Mutating a nanobody against a WGR domain-containing protein

How does a binder grip a surface crowded with arginines and interspersed with aromatic and aliphatic side chains? Charged groups need partners to make up for the water they lose, while nonpolar patches need a close fit. That is the problem posed by this target, a WGR domain-containing protein from an Anaerolineae bacterium.

Target sequence, possibly one domain of the protein: MQKVHQLSLINKDTRLPEQWEHLPKKFTSILFERVCPEKNENKFYWLAWQPTLIDDWAVVRIHGRKGGFQRVLSPTPFRSLAEAWPVIRRAIQVRVRRGYTVVGAHE

Starting nanobody (VHH): QVQLQESGGGLVQAGGSLRLSCAASRSIDDIDEMNWYRQPPGMQRELVATILEDGYIYYADSVKGRFTISRDRARNTVYLQMNSLKPEDTGVYYCNAIEDDDDSGGMYEYWGQGTQVTVSS

Predicted starting complex, target first:
């Protein structure tokens, strides 16, 4: 059975997938892509909960063009995943609404 | 694309209050999150409070119960009401905004210049 490992590939709905509605037991990162050749779009968005050089744990957001430029936002430190989760969930929700698809996720 | 301007800082005695304002150069209705940070003397900048577009609010433990973040969409302004101020609240307070720009497909970050808050004992 591989339904859990394939949720990102199956769920192309613009609504927030059920696995991200609630605080997960573990969350490390999620990678989104939006590719539209007609508009010359080849975009990615990487969202992570990880240590940084300065902070113990922070929300890290990186986006750009696949194989091209990337832009890194300042990490947003929180004391726990639970306190960071609404920010992370919002970022996920916006990506899904805007037509990004999940191409990788780590717990 | 968004200019942020803080105001309302100053010198205040411990136990006092200040209200900081962060005026945006355009509508904040489409800004995904607005944050207040502070940088104490000789220390790294730290998150103080967050308000998301949908109304979620976060406070750092050090300010919870004393500080209140709010916004006035009509004035394109976010506020930080700071009550029961302590000397350790001293620092430069910065407004920060995160915008998800669908046209460019990117997420953009904006910072104000900061406003000084000094709390004397």
């Amino acid at each position: 059975m591989q339904k859990v490992h394939q949720l990102s590939l199956i769920n192309k709905d613009t609504r927030l997938p059920e696995q991200w509605e609630h605080l997960p037991k573990k969350f490390t990162s999620i990678l989104f892509e939006r590719v539209c050749p007609e508009k010359n779009e080849n975009k990615f968005y990487w969202l992570a909960w990880q240590p940084t050089l300065i902070d113990d744990w922070a929300v890290v957001r990186i986006h750009g063009r696949k194989g091209g430029f990337q832009r890194v936002l300042s990490p947003t430190p929180f004391r726990s995943l639970a306190e960071a989760w609404p920010v992370i969930r919002r970022a996920i929700q916006v990506r899904v609404r805007r037509g990004y698809t999940v191409v990788g996720a780590h717990e | 694309q968004v200019q942020l301007q803080e105001s309302g800082g100053g010198l205040v005695q411990a136990g006092g209050s200040l209200r900081l304002s962060c005026a945006a150069s355009r509508s904040i209705d489409d800004i995904d999150e607005m944050n207040w940070y502070r940088q104490p003397p000789g220390m790294q900048r730290e998150l103080v409070a967050t308000i998301l577009e949908d109304g979620y609010i976060y406070y750092a433990d050090s300010v919870k119960g004393r500080f209140t973040i709010s916004r006035d969409r009509a004035r394109n302004t976010v506020y930080l009401q700071m009550n029961s101020l302590k000397p350790e609240d001293t620092g430069v307070y910065y407004c920060n905004a995160i915008e998800d720009d669908d046209d460019s497909g990117g997420m953009y970050e904006y910072w104000g210049q900061g406003t000084q808050v000094t709390v004397s004992s």

All structures here are computed, so every effect on binding is a prediction, not a measurement. Each candidate is made from the best design so far, called the template, and compared with it. Mutations are always in the nanobody, whose binding loops are CDR1, CDR2 and CDR3. Numbering is sequential along each chain and follows no antibody scheme.

1. Q: Asp101 in CDR3 only grazes target Arg98. What happens to binding with Asp101Phe?
A: Predicted binding decreases, and no reliable bound arrangement emerges. So faint a contact explains little, though losing negative charge near a basic surface may matter.

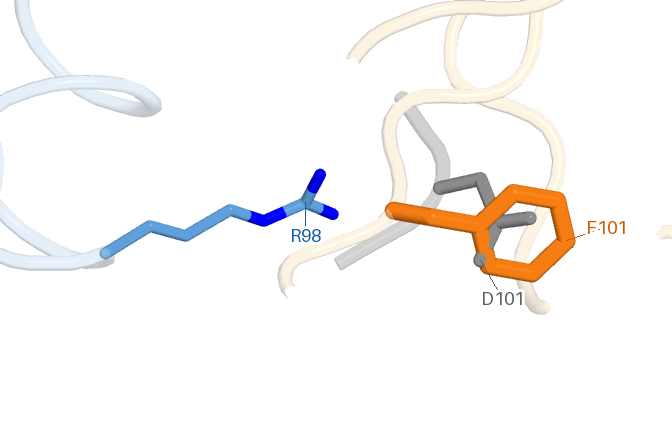
Asp101Phe beside target Arg98, with the old side chain gray, the new one orange and the target's residues blue. These views use one predicted model apiece and draw its polar contacts as dashes; only those that persist from model to model count as bonds in the text.

2. Q: Asp32 in CDR1 forms a salt bridge with target Arg90, and Tyr58 in CDR2 rests against target Phe78 and Glu83. Is Asp32Gly/Tyr58Lys a good or bad idea for binding?
A: Bad idea; predicted binding drops, and the nanobody's placement is uncertain. Losing either the charge pair or the aromatic packing could be responsible.

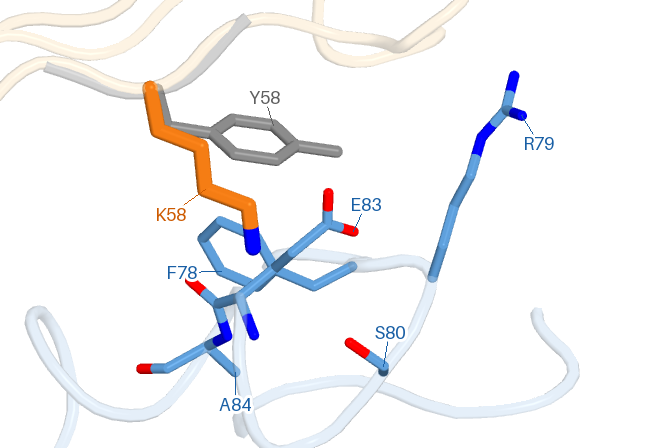
Tyr58Lys laid onto the template's pose, near target Phe78, Arg79 and Glu83.

3. Q: In CDR3, Asp100 pairs with target Arg95 and Arg98, makes a backbone hydrogen bond to the latter and touches target Val94. Ser104 brushes target Lys43. Should I worry that Asp100Glu/Ser104Leu might wreck binding?
A: No, it is predicted to enhance it, and this becomes the template. Glu100 keeps both salt bridges and hydrogen-bonds to target Tyr100, while Leu104 meets target Phe69. The nanobody shifts: its Asp32 trades target Arg90 for Arg98, and its framework Tyr37 and Leu47 reach target Thr76. The longer acid, the new nonpolar contact or both may help.

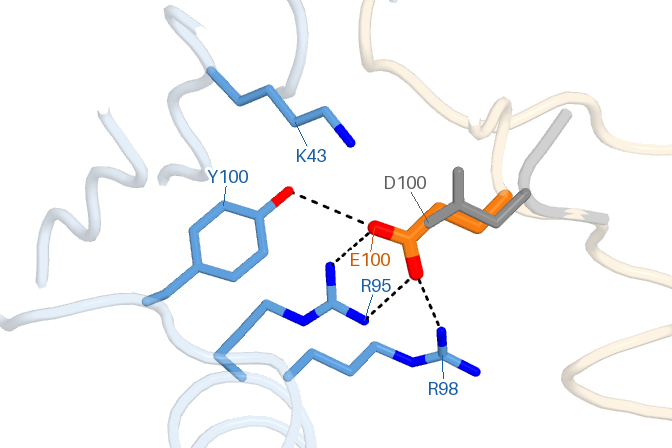
Asp100Glu among target Lys43, Arg95, Arg98 and Tyr100, with the earlier binder laid onto the candidate's pose.

4. Q: Leu104 lies against target Phe69, and nearby Gly106 skims target His63, Gly64 and Phe69. Any binding benefit from Leu104Ser/Gly106Ala?
A: None. It is a predicted liability. Both new residues make only glancing contacts. Binder Gly105 gains a backbone hydrogen bond to target His63, but that apparently cannot offset the packing lost at target Phe69 and Thr76.

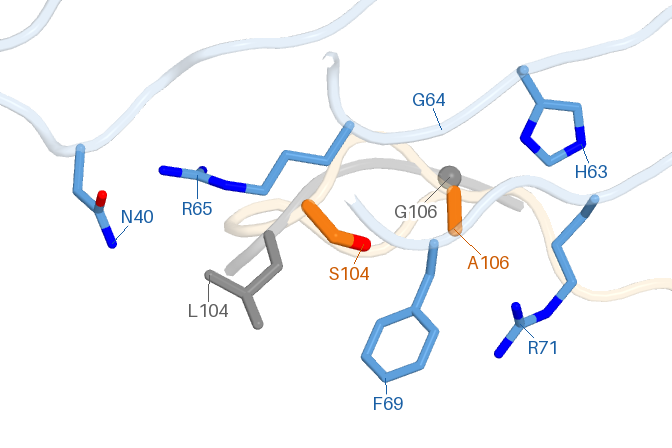
Leu104Ser/Gly106Ala near target His63, Gly64, Phe69 and Arg71.

5. Q: Tyr58 now sits on target Pro86 and Val87. Met107 in CDR3 nestles among target Tyr45, His63 and Leu73, with a backbone hydrogen bond to that histidine. Does Tyr58Gln/Met107Phe weaken binding?
A: Yes, predicted binding falls sharply, with no dependable pose. Glutamine may cover less nonpolar surface, or a rigid ring may fit poorly where flexible methionine lies.

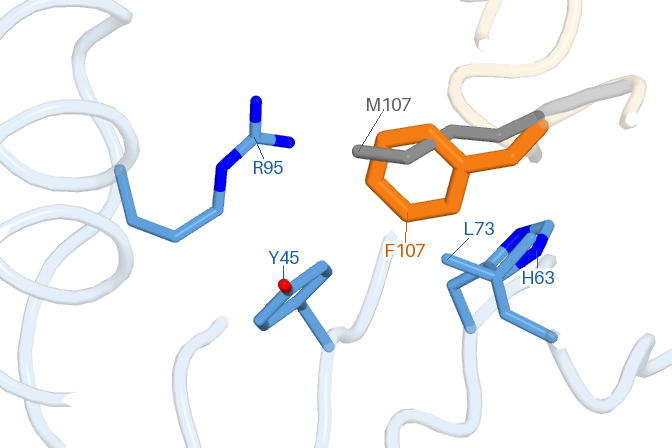
Met107Phe laid onto the template's pose, near target Tyr45, His63 and Leu73.

6. Q: Glu100 pairs with target Arg95 and Arg98 and hydrogen-bonds to target Tyr100. What happens if I introduce Glu100Met?
A: Modelled binding decreases greatly, and the complex is poorly defined. Methionine has comparable reach but no charge, which suggests that the carboxylate is what counts.

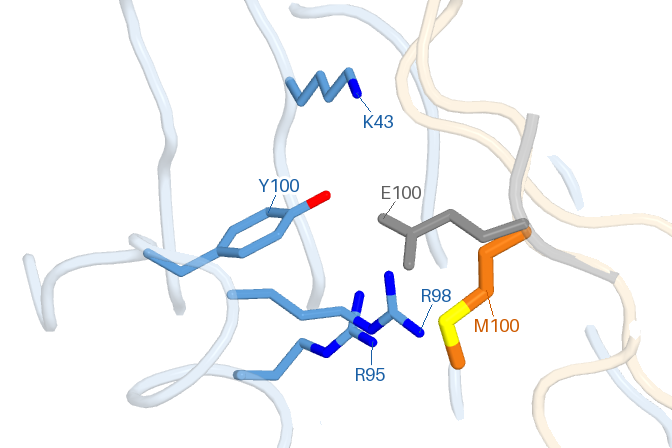
Glu100Met laid onto the template's pose, near target Arg95, Arg98 and Tyr100.

7. Q: In CDR3, Ile98 lightly touches target Arg61 and Leu73, and Asp101 grazes target Lys43. Ile98Leu/Asp101Glu: good idea or bad?
A: Bad idea; predicted affinity plunges, and no clear binding mode remains. These sparse contacts do not explain why two conservative mutations cost so much.

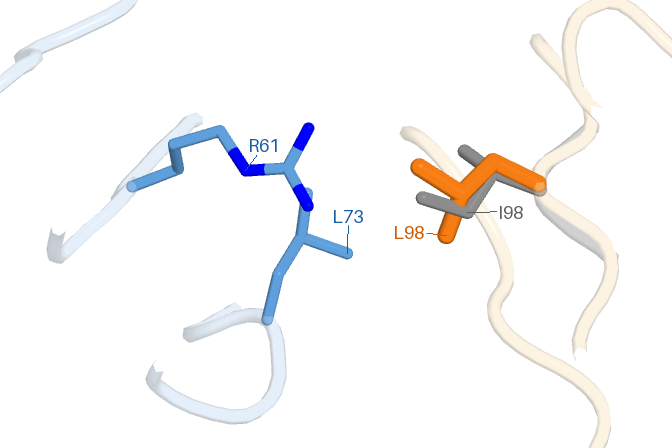
Ile98Leu laid onto the template's pose, beside target Arg61 and Leu73.

8. Q: Glu100Ser replaces the acid that links target Arg95, Arg98 and Tyr100. Should I be worried about binding?
A: Yes, it is predicted to worsen severely, leaving the pose unresolved. Serine is polar but short and neutral, so, like methionine, it probably fails for want of the salt bridges.

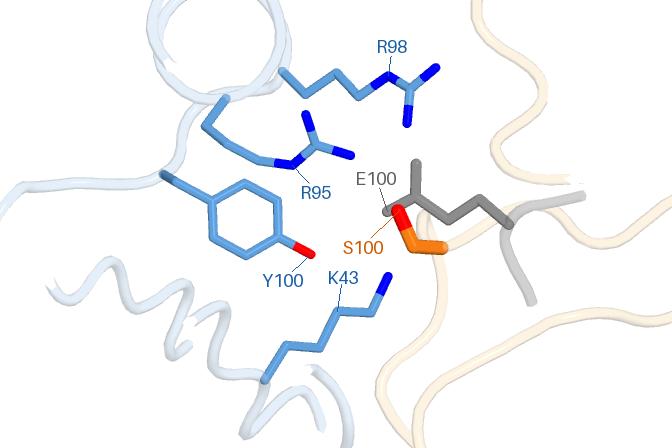
Glu100Ser with target Lys43, Arg95, Arg98 and Tyr100.

9. Q: Glu33 in CDR1 pairs with target Arg61. Glu109 in CDR3 lies against target Leu73 and Ser74, hydrogen-bonding to the serine's backbone and side chain. Any benefit from Glu33Asp/Glu109Ile?
A: None. It is a major predicted liability, without a trustworthy pose. Aspartate may fall short of the arginine, and isoleucine's side chain cannot form hydrogen bonds.

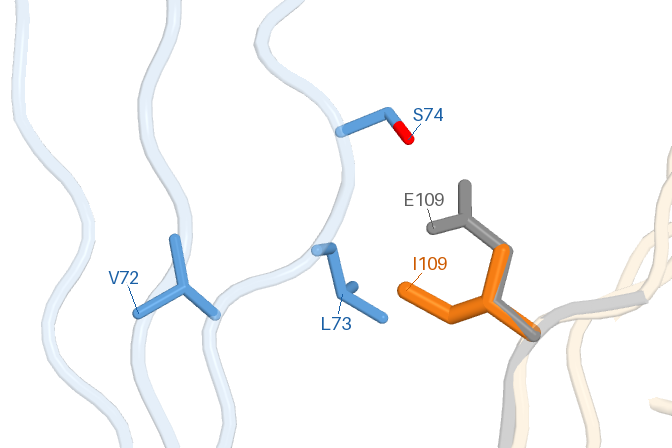
Glu109Ile laid onto the template's pose, along target Val72, Leu73 and Ser74.

10. Q: Leu52 and Tyr56 in CDR2 both lean on target Arg90. Does Leu52Ser/Tyr56Phe weaken binding?
A: No, it greatly strengthens predicted binding, and both mutations enter the template. Phe56 stays against target Arg90, while Ser52 hardly reaches it. Binder Tyr58 gains contact with target Phe78 and a hydrogen bond to the backbone of target Glu83, although binder Trp111 loses target Ser74. Trimming bulk may let CDR2 settle better, but neither mutation can be credited alone.

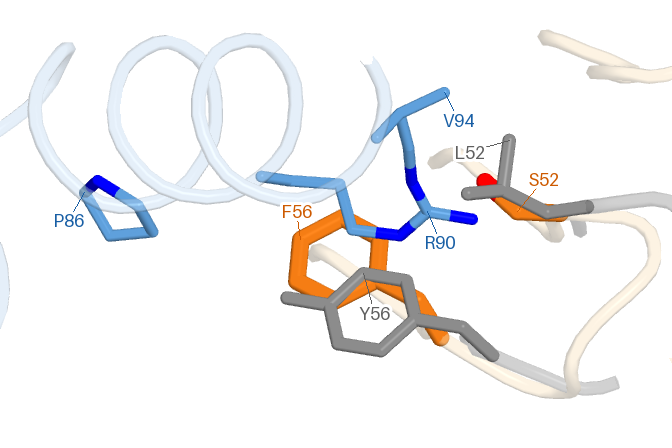
Leu52Ser/Tyr56Phe near target Pro86, Arg90 and Val94.

11. Q: Gly106 only skims target His63, Phe69 and Arg71. What does Gly106Arg do to binding?
A: Predicted binding increases, making this the template. Arg106 lies against target Phe69 and Arg71, and binder Tyr108 loses its contact with the latter. The added packing seems to outweigh bringing two positive charges together.

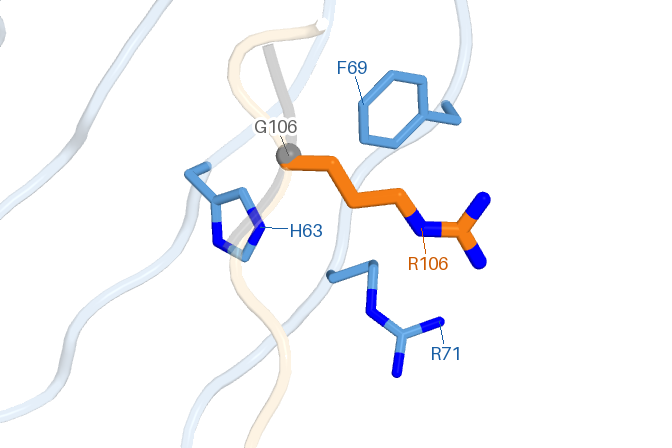
Gly106Arg beside target His63, Phe69 and Arg71.

12. Q: Asp54 in CDR2 pairs with target Arg90 and Arg97, and Glu109 hydrogen-bonds to target Ser74. Is Asp54Leu/Glu109Asp a good or bad idea?
A: Bad idea; computed binding drops steeply, and the nanobody cannot be placed reliably. Leucine cannot form salt bridges, and the shorter acid may miss the serine.

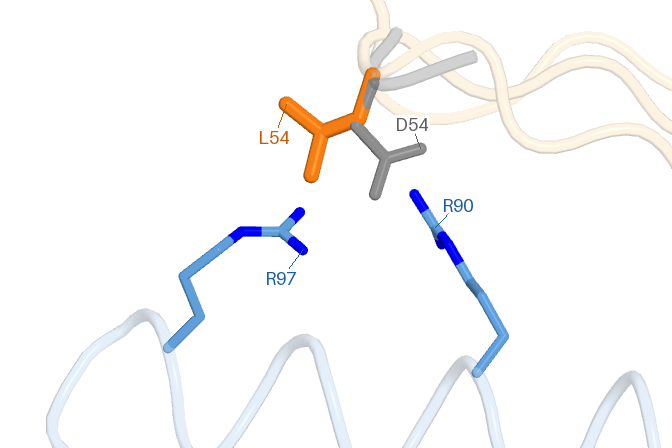
Asp54Leu laid onto the template's pose, beside target Arg90 and Arg97.

13. Q: Asp32 forms a salt bridge with target Arg98, and Glu100 with target Arg95 and Arg98. Is Asp32Asn/Glu100Arg cause for worry?
A: Yes, binding is predicted to be far weaker, with no convincing pose. Removing both acids and adding a positive charge probably turns attraction into repulsion.

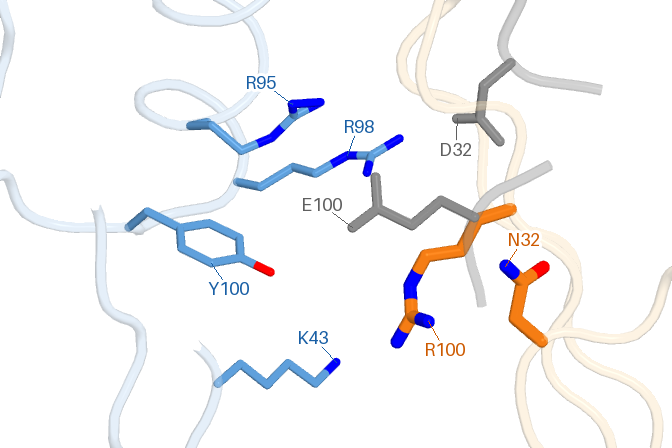
Asp32Asn/Glu100Arg near target Lys43, Arg95, Arg98 and Tyr100.

14. Q: Arg106 contacts target Phe69 and Arg71, while Met107 sits among target Tyr45, His63 and Leu73. Any binding benefit from Arg106Tyr/Met107Tyr?
A: None; expected binding declines. Tyr106 keeps only target Phe69, and Tyr107 gives up target Leu73 while hydrogen-bonding to target Arg98. Binder Glu53, Glu100 and Asp102 lose salt bridges to target Arg97, Arg95 and Arg34, respectively. That may outweigh the gains, which include a bridge from binder Asp32 to target Arg90.

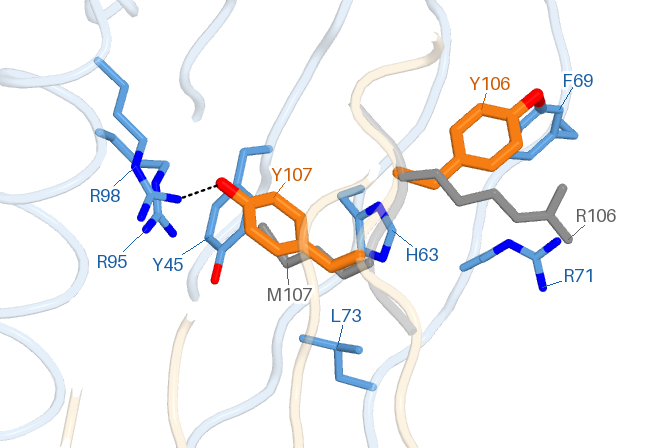
Arg106Tyr/Met107Tyr among target Tyr45, His63, Phe69 and Arg98.

15. Q: Asp54 bridges target Arg90 and Arg97. Does Asp54Glu weaken binding?
A: Yes, by a wide predicted margin. The nanobody adopts a different pose, with Glu54 against target Arg90 and Ala91 and paired with target Arg95. The charge is unchanged, so length appears to matter here.

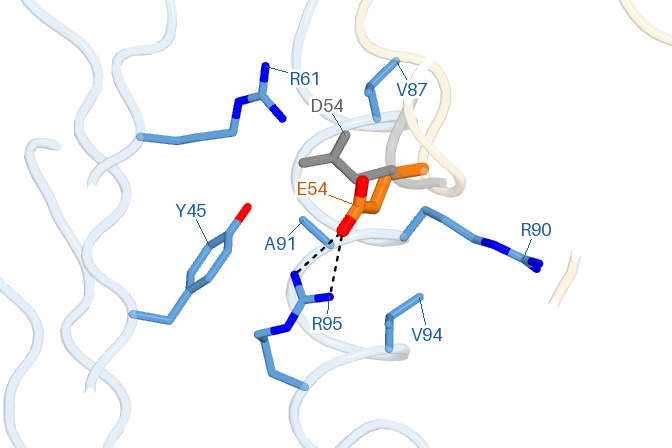
Asp54Glu near target Arg90, Ala91 and Arg95, with the earlier binder laid onto the candidate's pose.

16. Q: Glu53 in CDR2 pairs with target Arg97. What happens with Glu53Ser?
A: Predicted binding stays about the same, and the template is kept. Ser53 has no stable target contact. Binder Phe56 gains target Pro86, while binder Gln44 loses target Pro77. The salt bridge may be dispensable because binder Asp54 also engages that arginine.

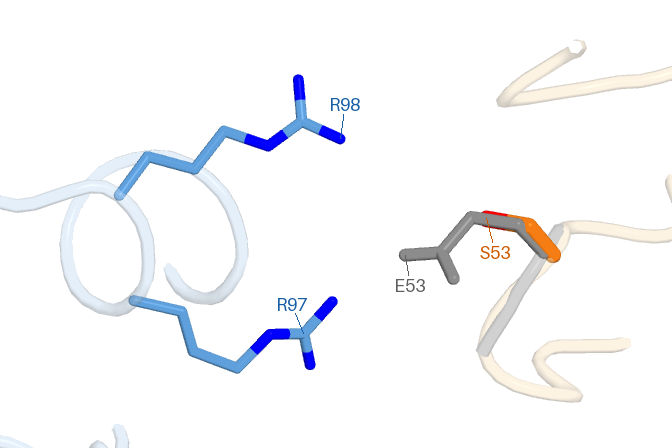
Glu53Ser near target Arg97 and Arg98.

17. Q: Phe56 rests on target Arg90, and Gly105 in CDR3 brushes target Lys43, His63, Gly64, Phe69 and Tyr100. Phe56Gln/Gly105Tyr: good idea or bad?
A: Bad idea; modelled affinity falls a long way, and the pose is uncertain. The ring at 56 may be missed, or tyrosine may crowd a space that suits glycine.

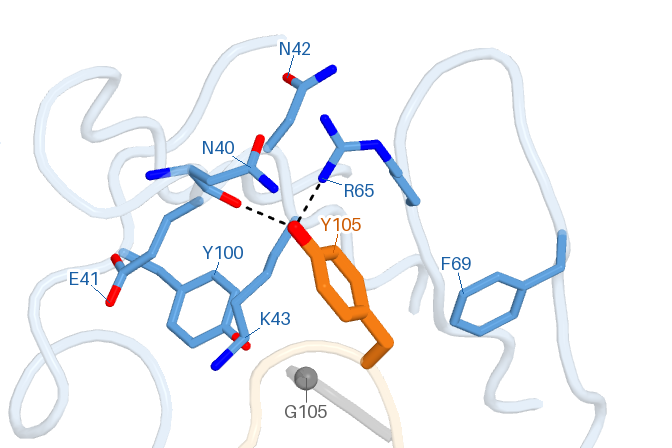
Gly105Tyr near target Lys43, Arg65, Phe69 and Tyr100.

18. Q: Asp32 pairs with target Arg98, and Ile98 just reaches target Arg61 and Leu73. Should I worry about Asp32Glu/Ile98Phe?
A: Yes, binding is predicted to worsen greatly. Yet Glu32 bridges target Arg95 and Arg98, and Phe98 presses against target Leu73. Elsewhere, binder Tyr58 and Asp61 lose hydrogen bonds to target Glu83, and binder Gln44 leaves target Pro77. The local gains may come at the expense of the overall fit.

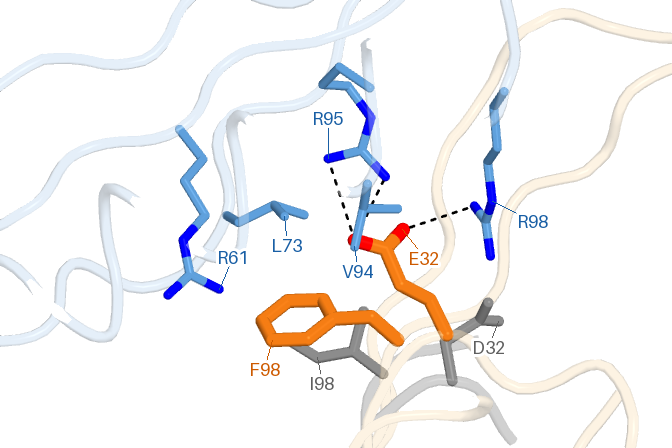
Asp32Glu/Ile98Phe with target Arg61, Leu73, Arg95 and Arg98.

19. Q: Glu33 pairs with target Arg61. Tyr58 covers target Phe78, Pro86 and Val87 and hydrogen-bonds to the backbone of target Glu83. Any benefit from Glu33Asp/Tyr58Arg?
A: None. It is a severe predicted liability, with no well-defined complex. The shorter acid may weaken its salt bridge, and arginine may suit the nonpolar patch poorly.

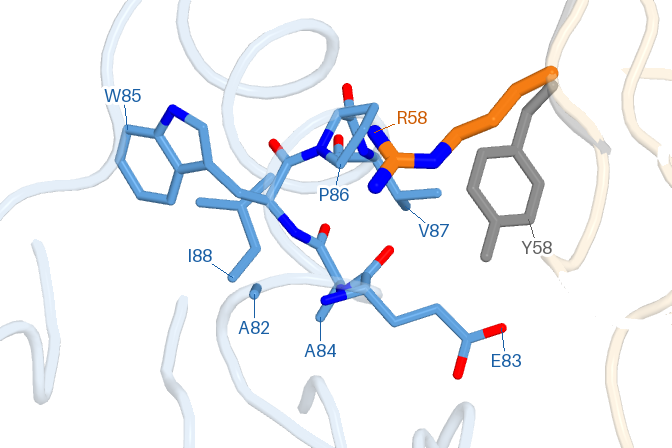
Tyr58Arg laid onto the template's pose, near target Glu83, Pro86 and Val87.

The best design overall is candidate 11, which carries Leu52Ser/Tyr56Phe/Asp100Glu/Ser104Leu/Gly106Arg. Its interface is modelled with confidence, and its predicted binding is far better than the starting nanobody's.

Final sequence: QVQLQESGGGLVQAGGSLRLSCAASRSIDDIDEMNWYRQPPGMQRELVATISEDGFIYYADSVKGRFTISRDRARNTVYLQMNSLKPEDTGVYYCNAIEEDDDLGRMYEYWGQGTQVTVSS

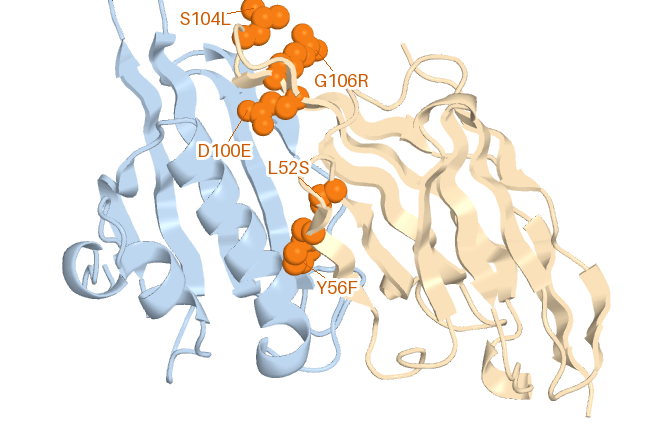
The whole final complex, with the target pale blue, the binder pale orange and side chains that differ from the start as orange spheres.

What does this target want from a binder? The predictions favor acids placed precisely against its basic residues. The clearest cases are binder Glu100, facing target Arg95 and Arg98, and binder Asp54, facing target Arg90 and Arg97. Binder Asp32, Glu33 and Asp102 extend this network, and binder Glu109 hydrogen-bonds to target Ser74, whereas the acid at 53 looks optional.

Between the charges, the favored binder has tyrosine at 58 on target Phe78, Pro86 and Val87, and methionine at 107 among target Tyr45, His63 and Leu73. It combines a small serine at 52 with phenylalanine at 56 beside target Arg90. These preferences, like that for leucine at 104, come from paired mutations and are less certain individually. Arginine at 106, against target Phe69 and Arg71, improves on glycine by itself.

The predictions argue against removing the charge at 100 or lengthening the acid at 54. More tentatively, they disfavor shortening the acids at 33 and 109, losing the rings at 56 and 58, and adding bulk at 105 or 107. Even lightly engaged positions such as 101 can be costly to change, and a new contact is worth judging against what the rest of the interface loses.